The target is an acyl carrier protein from Streptomyces.

Target sequence: MPAAEIEKVVVEEWCAILETPDHTPDDEFFALGGNSLMAVEFVAKVEQRLGFAFPFEALFVEGTLGSVIEACRSVGAEAS

Starting minibinder sequence: MNIEEYIEALIRLIRRAEEFLERISDPKAKARFLDQLATLMKLLGVLAALLPDAEFEERREGGIIIVTIRYKGKTSRFTIDRRNLNQ

Here is the predicted structure of the unmutated complex.
Amino acid sequence: MPAAEIEKVVVEEWCAILETPDHTPDDEFFALGGNSLMAVEFVAKVEQRLGFAFPFEALFVEGTLGSVIEACRSVGAEAS
Amino acid sequence: MNIEEYIEALIRLIRRAEEFLERISDPKAKARFLDQLATLMKLLGVLAALLPDAEFEERREGGIIIVTIRYKGKTSRFTIDRRNLNQ
């Protein structure tokens, strides 16, 4: 799966769950008002669209949009 | 997502988190990850309480927290073990 498509999916679902059109790589999911329930839904929706297991540690340890995108790209490269 | 879908997603996510935890060697990173895992387990318990056919139990055995959920005829058991963070 192309890296640009992975980023598009992550950004779309991130912006949707946090209800914001704005995003930067340094944005932190939990600092922007995300909670554990939203995080579970975000992970599930990204997995559904990408077709591979979400590297959830990127969200729950570091939690930035940039870290999530990069982790998903890494997993996606291995699955292809 | 309905409550059942959240519970199923949580069980799957907590299982993977438990497996990832075994690969963390840095005690500070491990402690932070254990805190997140505990939060997910608390959420699972809250959601399980909303379903009459889900059974959730948490107990402490020394420095270990053991979580058990029975849902849709399956039993899942998860462990939070903080005993070895400063080896």
């Amino acid at each position: 799966m192309p890296a640009a498509e992975i980023e598009k999916v992550v950004v779309e679902e991130w912006c949707a769950i946090l209800e914001t059109p704005d995003h930067t790589p340094d944005d932190e999911f939990f600092a922007l008002g995300g909670n554990s329930l939203m995080a579970v839904e975000f992970v599930a929706k990204v997995e559904q669209r990408l077709g591979f297991a979400f590297p959830f540690e990127a969200l729950f340890v570091e939690g930035t949009l940039g870290s999530v995108i990069e982790a998903c790209r890494s997993v996606g490269a291995e699955a292809s | 997502m309905n409550i059942e879908e959240y519970i199923e997603a949580l069980i799957r996510l907590i299982r993977r988190a438990e497996e990832f935890l075994e690969r963390i060697s840095d005690p500070k990173a491990k402690a932070r990850f254990l805190d997140q895992l505990a939060t997910l387990m608390k959420l699972l318990g809250v959601l399980a309480a909303l379903l009459p056919d889900a059974e959730f139990e948490e107990r402490r055995e020394g420095g270990i927290i053991i979580v058990t959920i029975r849902y849709k005829g399956k039993t899942s058991r998860f462990t939070i073990d903080r005993r070895n963070l400063n080896q």

All structures and binding outcomes here are computed, and none has been tested experimentally.

## Trial 1: R16E/L43F/L47Y

It would seem that R16E/L43F/L47Y leaves predicted affinity lower. In the parent sequence, R16 on helix 1 forms a salt bridge with target E47 and lies against target F56, while L43 and, marginally, L47 on helix 2 meet target L37. The variant has no reliable pose. Glutamate probably repels target E47, though the bulkier rings may also contribute.

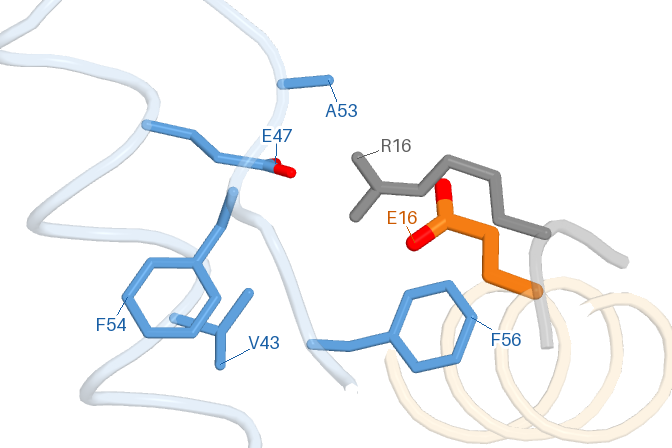
R16E near target E47 and F56, with the old side chain gray, the new one orange and target residues blue. Each close-up shows one of several predicted models, with close polar atoms joined by dashes; the discussion ignores those that don't recur across predictions.

## Trial 2: R16H/F33I/L43F

Let's talk about R16H/F33I/L43F. It is predicted to hurt binding, and leaves the binder's placement uncertain. Histidine, short and mostly neutral, is unlikely to preserve the salt bridge to target E47. The binder also gives up the F33 ring, which covers target F56, E57 and V61, but the effects cannot be separated.

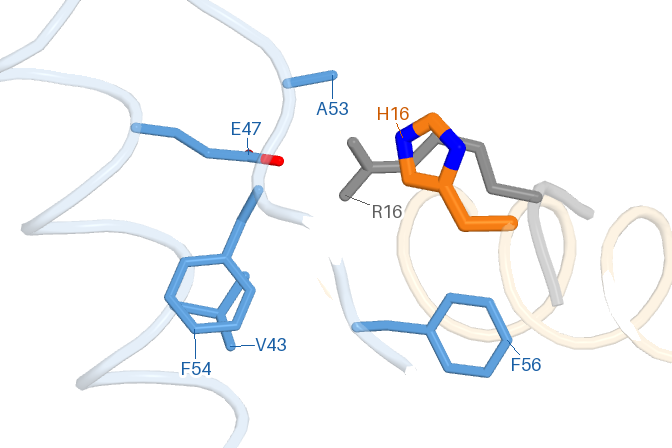
R16H beside target E47, F54 and F56.

## Trial 3: Y6K/L13W/R16Y

Applied to this binder, Y6K/L13W/R16Y is predicted to be detrimental. On helix 1, Y6 hydrogen-bonds to target E41 and L13 nestles against target F56 and F60. Without a dependable model of the variant, we can only suspect that tryptophan crowds those rings and that position 16 misses its charge.

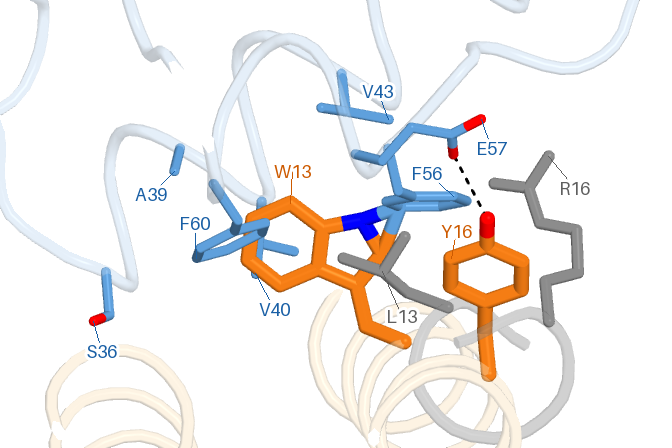
L13W and R16Y with target V40, V43, F56 and F60.

## Trial 4: L13D/F33W/Q36Y

The binder is modified through L13D/F33W/Q36Y, and its predicted affinity falls sharply. All three original side chains contact the target's F56/F60 patch. No convincing pose emerges, but burying aspartate against those rings is probably costly, and the larger aromatics may not fit.

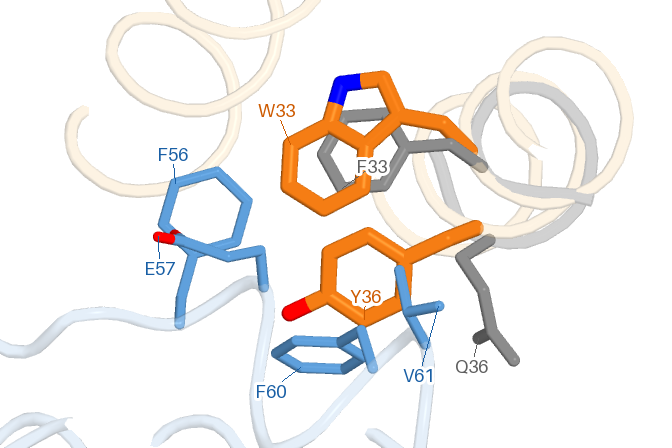
Q36Y and F33W, laid onto the earlier design's pose, near target F56, E57, F60 and V61.

## Trial 5: Y6M/Q36A/T39D

The thing to know about Y6M/Q36A/T39D is that it leaves predicted binding about the same. Binder M6 still touches target L37 and binder A36 still touches target F60, but the hydrogen bonds from both positions disappear. Binder residue 39 still grazes target S36, and binder L13 trades target F60 for V40 and V43. Those hydrogen bonds seem dispensable, or else are compensated.

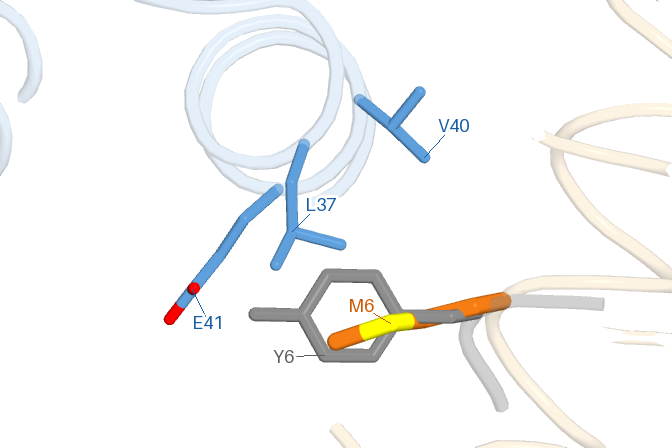
Y6M next to target L37, V40 and E41.

## Trial 6: R12K/F33L

With R12K/F33L, the binder is predicted to bind more tightly. Lysine on helix 1 keeps the salt bridge to target E47, while leucine on helix 2 retains target F56 and V61 and lets go of E57. Leucine may suit this hydrophobic spot better, but neither mutation is isolated. Both enter the parent sequence.

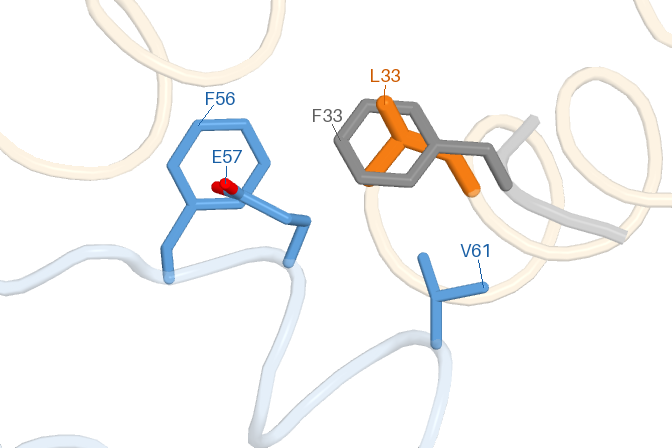
F33L against target F56, E57 and V61.

## Trial 7: A9L

It would seem that A9L lowers predicted affinity. Alanine on helix 1 only brushes target V40, whereas leucine presses on target V40 and A44. Binder R16 gains a hydrogen bond to the target's F54 backbone, but binder M1 and L13 lose target E41 and F60, respectively. The extra bulk may disturb neighboring packing.

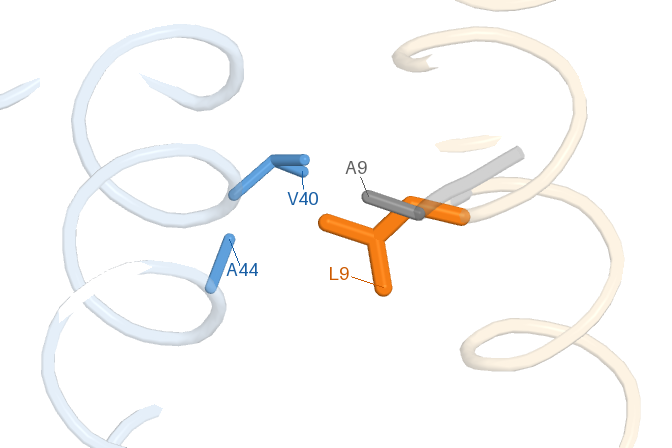
A9L facing target V40 and A44.

## Trial 8: A9L/A17F

Let's talk about A9L/A17F, which hurts modeled binding. At position 17 on helix 1, phenylalanine reaches target F60 as well as F56. Binder L9 and R16 make the same gains as before, but binder L13 loses target F60 and binder L33 loses target F56. Since A9L is unfavorable alone, the ring's own effect is unclear.

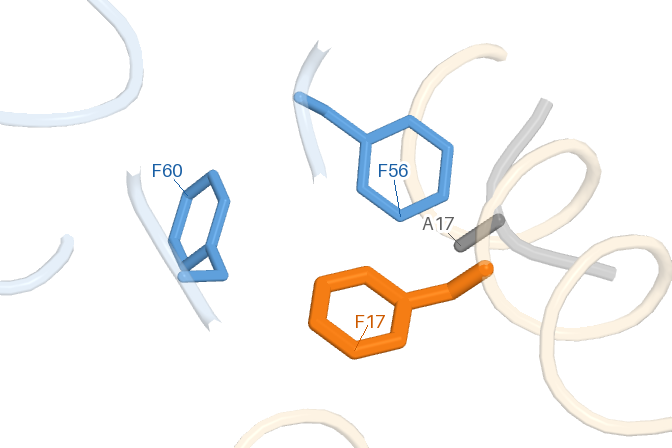
A17F beside target F56 and F60.

## Trial 9: A17I

Applied to this binder, A17I is predicted to be highly beneficial. Like alanine, isoleucine contacts target F56, and its branched hydrocarbon probably fills the space beside the ring more snugly. Binder R16 also gains the hydrogen bond to the target's F54 backbone, although the A9L variants show that this bond does not guarantee improvement. A17I joins the parent sequence.

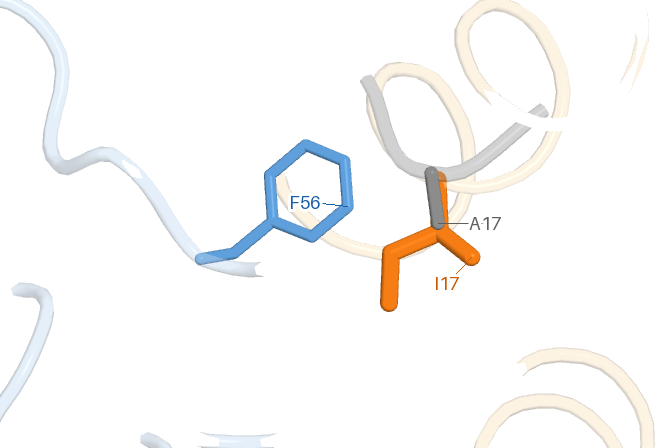
A17I against target F56.

## Trial 10: R16K

The next mutation is R16K, and computed affinity falls steeply. Lysine preserves the salt bridge to target E47 and the contact with target F56, but loses the bond to the target's F54 backbone. Charge alone seems insufficient: arginine's broad guanidinium group can serve both polar partners at once.

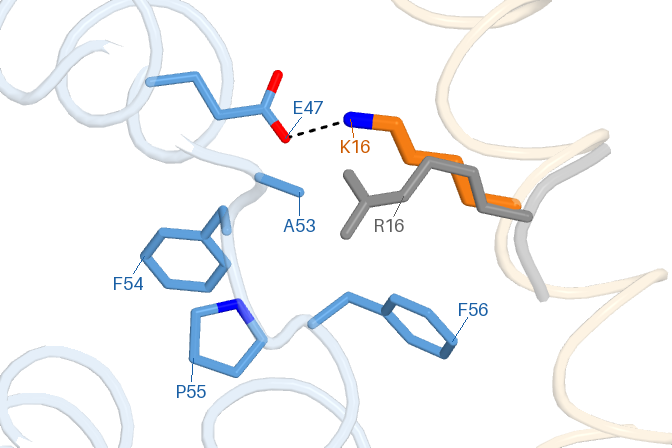
R16K among target E47, F54 and F56.

## Trial 11: L43I

The thing to know about L43I is that it leaves predicted affinity essentially alone. Either isomer sits against target S36 and L37. Binder Q36 loses its hydrogen bond to the target's F60 backbone at little apparent cost. The parent sequence keeps leucine.

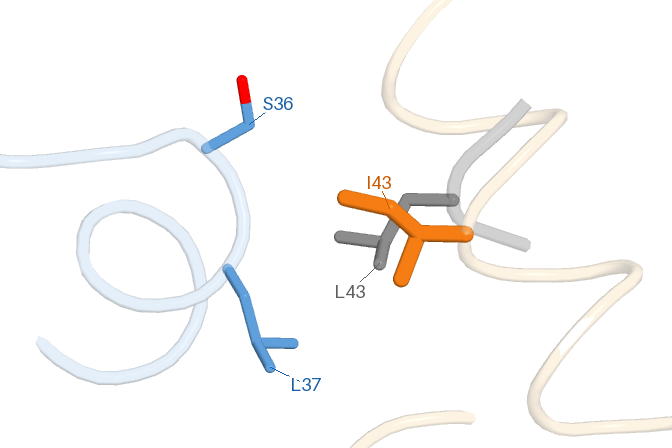
L43I next to target S36 and L37.

## Trial 12: M1L/K12S

With M1L/K12S, the binder is expected to bind less tightly. At its N-terminus, leucine keeps target E41 but loses A44, while serine gives up the salt bridge to target E47 and finds no stable partner. Binder Y6 picks up target V40. The missing charge pair is a plausible cause, though M1L may share responsibility.

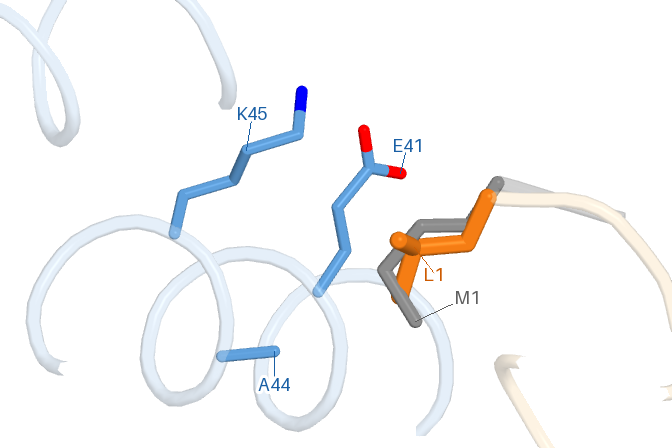
M1L near target E41, A44 and K45.

## Trial 13: Y6R/L40R

It would seem that Y6R/L40R leaves predicted affinity far lower. In the parent sequence, Y6 engages target L37 and E41, and L40 on helix 2 skims target S36, V40 and F60. The variant cannot be placed reliably, but this largely nonpolar surface probably accommodates the two charges poorly.

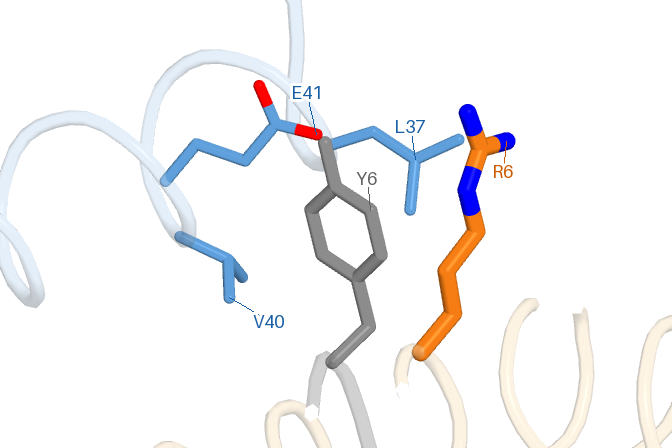
Y6R beside target L37, V40 and E41.

## Trial 14: Y6M/R16K/L47Y

Let's talk about Y6M/R16K/L47Y. It badly hurts predicted binding. Methionine exchanges target E41 for V40, and the new tyrosine meets target L37 more fully than leucine does. Hydrogen bonds to target E41 and to the target's F54 and F60 backbones all vanish. Given its effect alone, R16K could account for the drop.

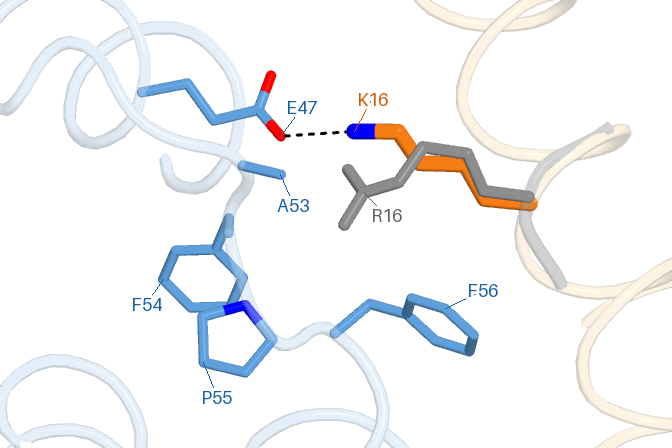
R16K with target E47, F54 and F56.

## Trial 15: F20Y

Applied to this binder, F20Y is predicted to be roughly neutral. Either ring on helix 1 rests on target F56 and E57, and the hydroxyl adds no hydrogen bond to the target. The parent sequence is unchanged.

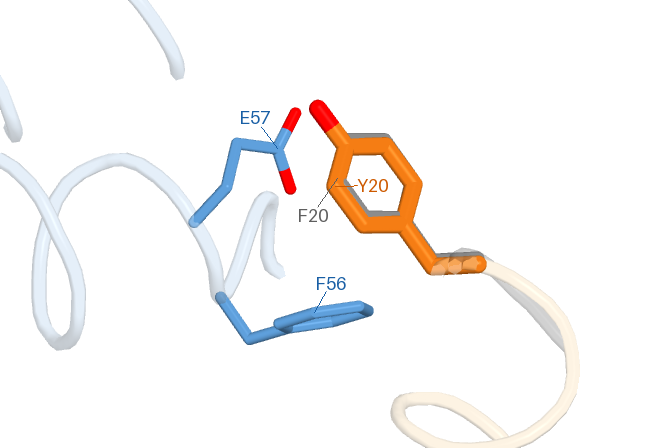
F20Y against target F56 and E57.

## Trial 16: L10F/R16L/L33F

The binder is altered through L10F/R16L/L33F, and its predicted affinity falls a long way. Leucine at 16 cannot make arginine's polar bonds to target E47 and F54. The new rings may also crowd target V40, where binder L10 sits, and target F56 and V61, where binder L33 sits. With no trustworthy pose, these explanations remain inferences.

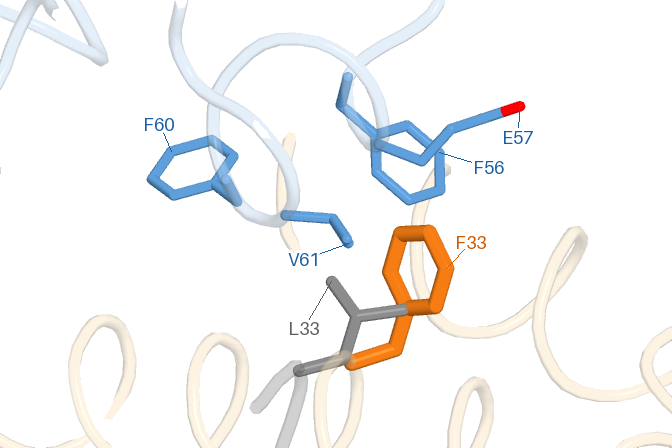
L33F near target F56, E57, F60 and V61.

## Trial 17: A29W

The thing to know about A29W is that it hardly changes modeled binding. Alanine on helix 2 scarcely reaches target V61, while tryptophan lies across target E57 and V61. The contacts do not explain why the added surface brings no benefit, and the mutation is not kept.

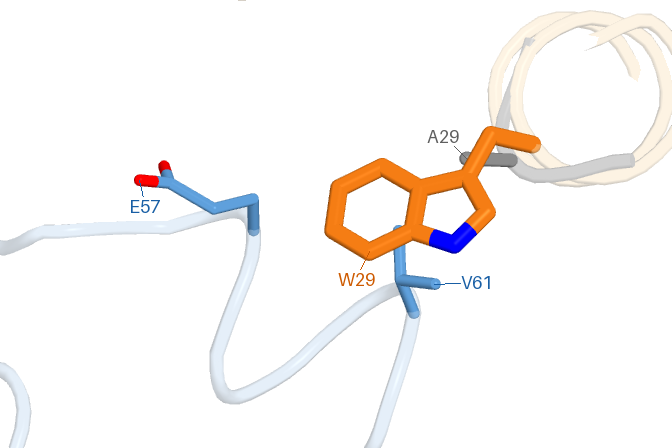
A29W beside target E57 and V61.

## Trial 18: F20Y/R32I/T39D

With F20Y/R32I/T39D, the binder is predicted to hold the target more tightly. On helix 2, isoleucine keeps arginine's contact with target V61 but drops the hydrogen bond to its backbone. Binder residue 20 stays on target F56 and E57, and binder residue 39 remains at the fringe of target S36.

F20Y is neutral alone and T39D appears in a neutral combination, so a better hydrophobic match between isoleucine and valine is a tempting explanation. R32I is not isolated, however. All three enter the parent sequence.

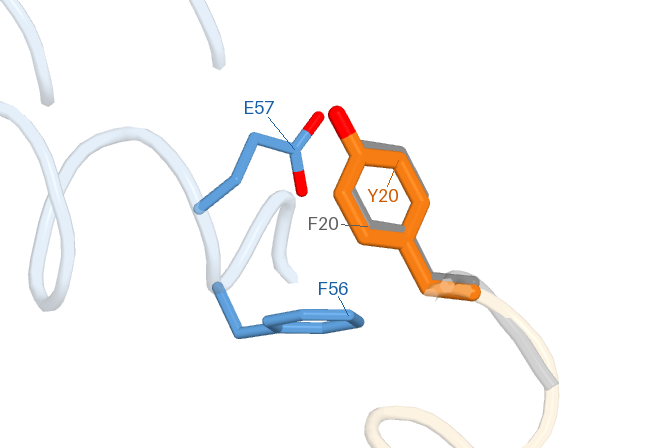
F20Y alongside target F56 and E57.

## Trial 19: R16K

It would seem that R16K, in this parent sequence too, leaves predicted affinity lower. Lysine still leans on target F56, but now loses both the salt bridge to target E47 and the bond to the target's F54 backbone. Arginine's reach and geometry again appear to matter, and it stays.

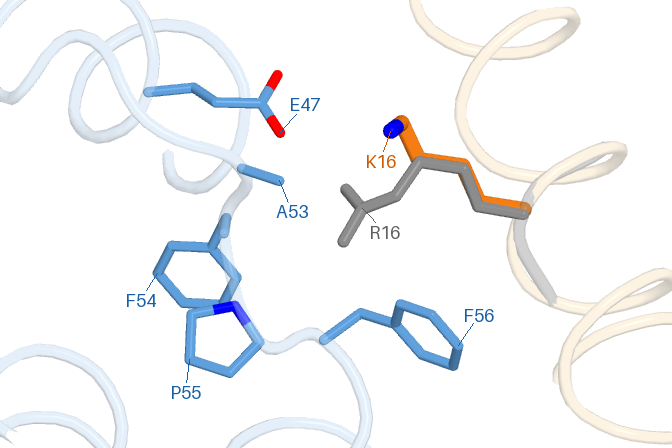
R16K near target E47, F54 and F56.

## What the predictions favor

The best design carries R12K/A17I/F20Y/R32I/L33 in place of F33/T39D. Its modeled interface is confident, and it is predicted to bind far better than the starting design.

Final sequence: MNIEEYIEALIKLIRRIEEYLERISDPKAKAILLDQLADLMKLLGVLAALLPDAEFEERREGGIIIVTIRYKGKTSRFTIDRRNLNQ

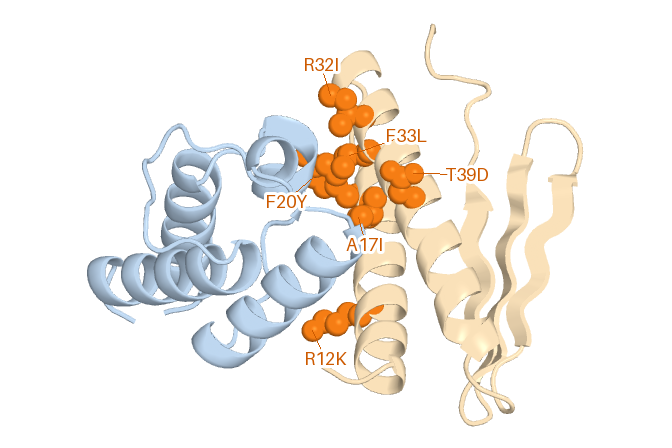
The final complex, with the target pale blue, the binder pale orange and side chains that differ from the start as orange spheres.

The predictions favor medium-sized aliphatic side chains around target F56, F60 and V61: binder L13, I17, I32 and L33, with the clearest evidence for I17. They also favor arginine at binder position 16, joining target E47 to the target's F54 backbone, and probably a second positive charge at 12.

Binder M1, Y6, L10 and L43 cover the target helix from S36 to A44. Binder position 43 accepts leucine or isoleucine, position 20 takes phenylalanine or tyrosine, and the hydrogen bond from binder Q36 seems optional.

The models argue against replacing binder R16, even with lysine, and against enlarging binder A9 to leucine. Charges at binder positions 6, 13 and 40 also look unfavorable, though they appear only in combinations. Extra contact does not by itself improve predicted binding, and added bulk seems to help only where it leaves the neighboring packing intact.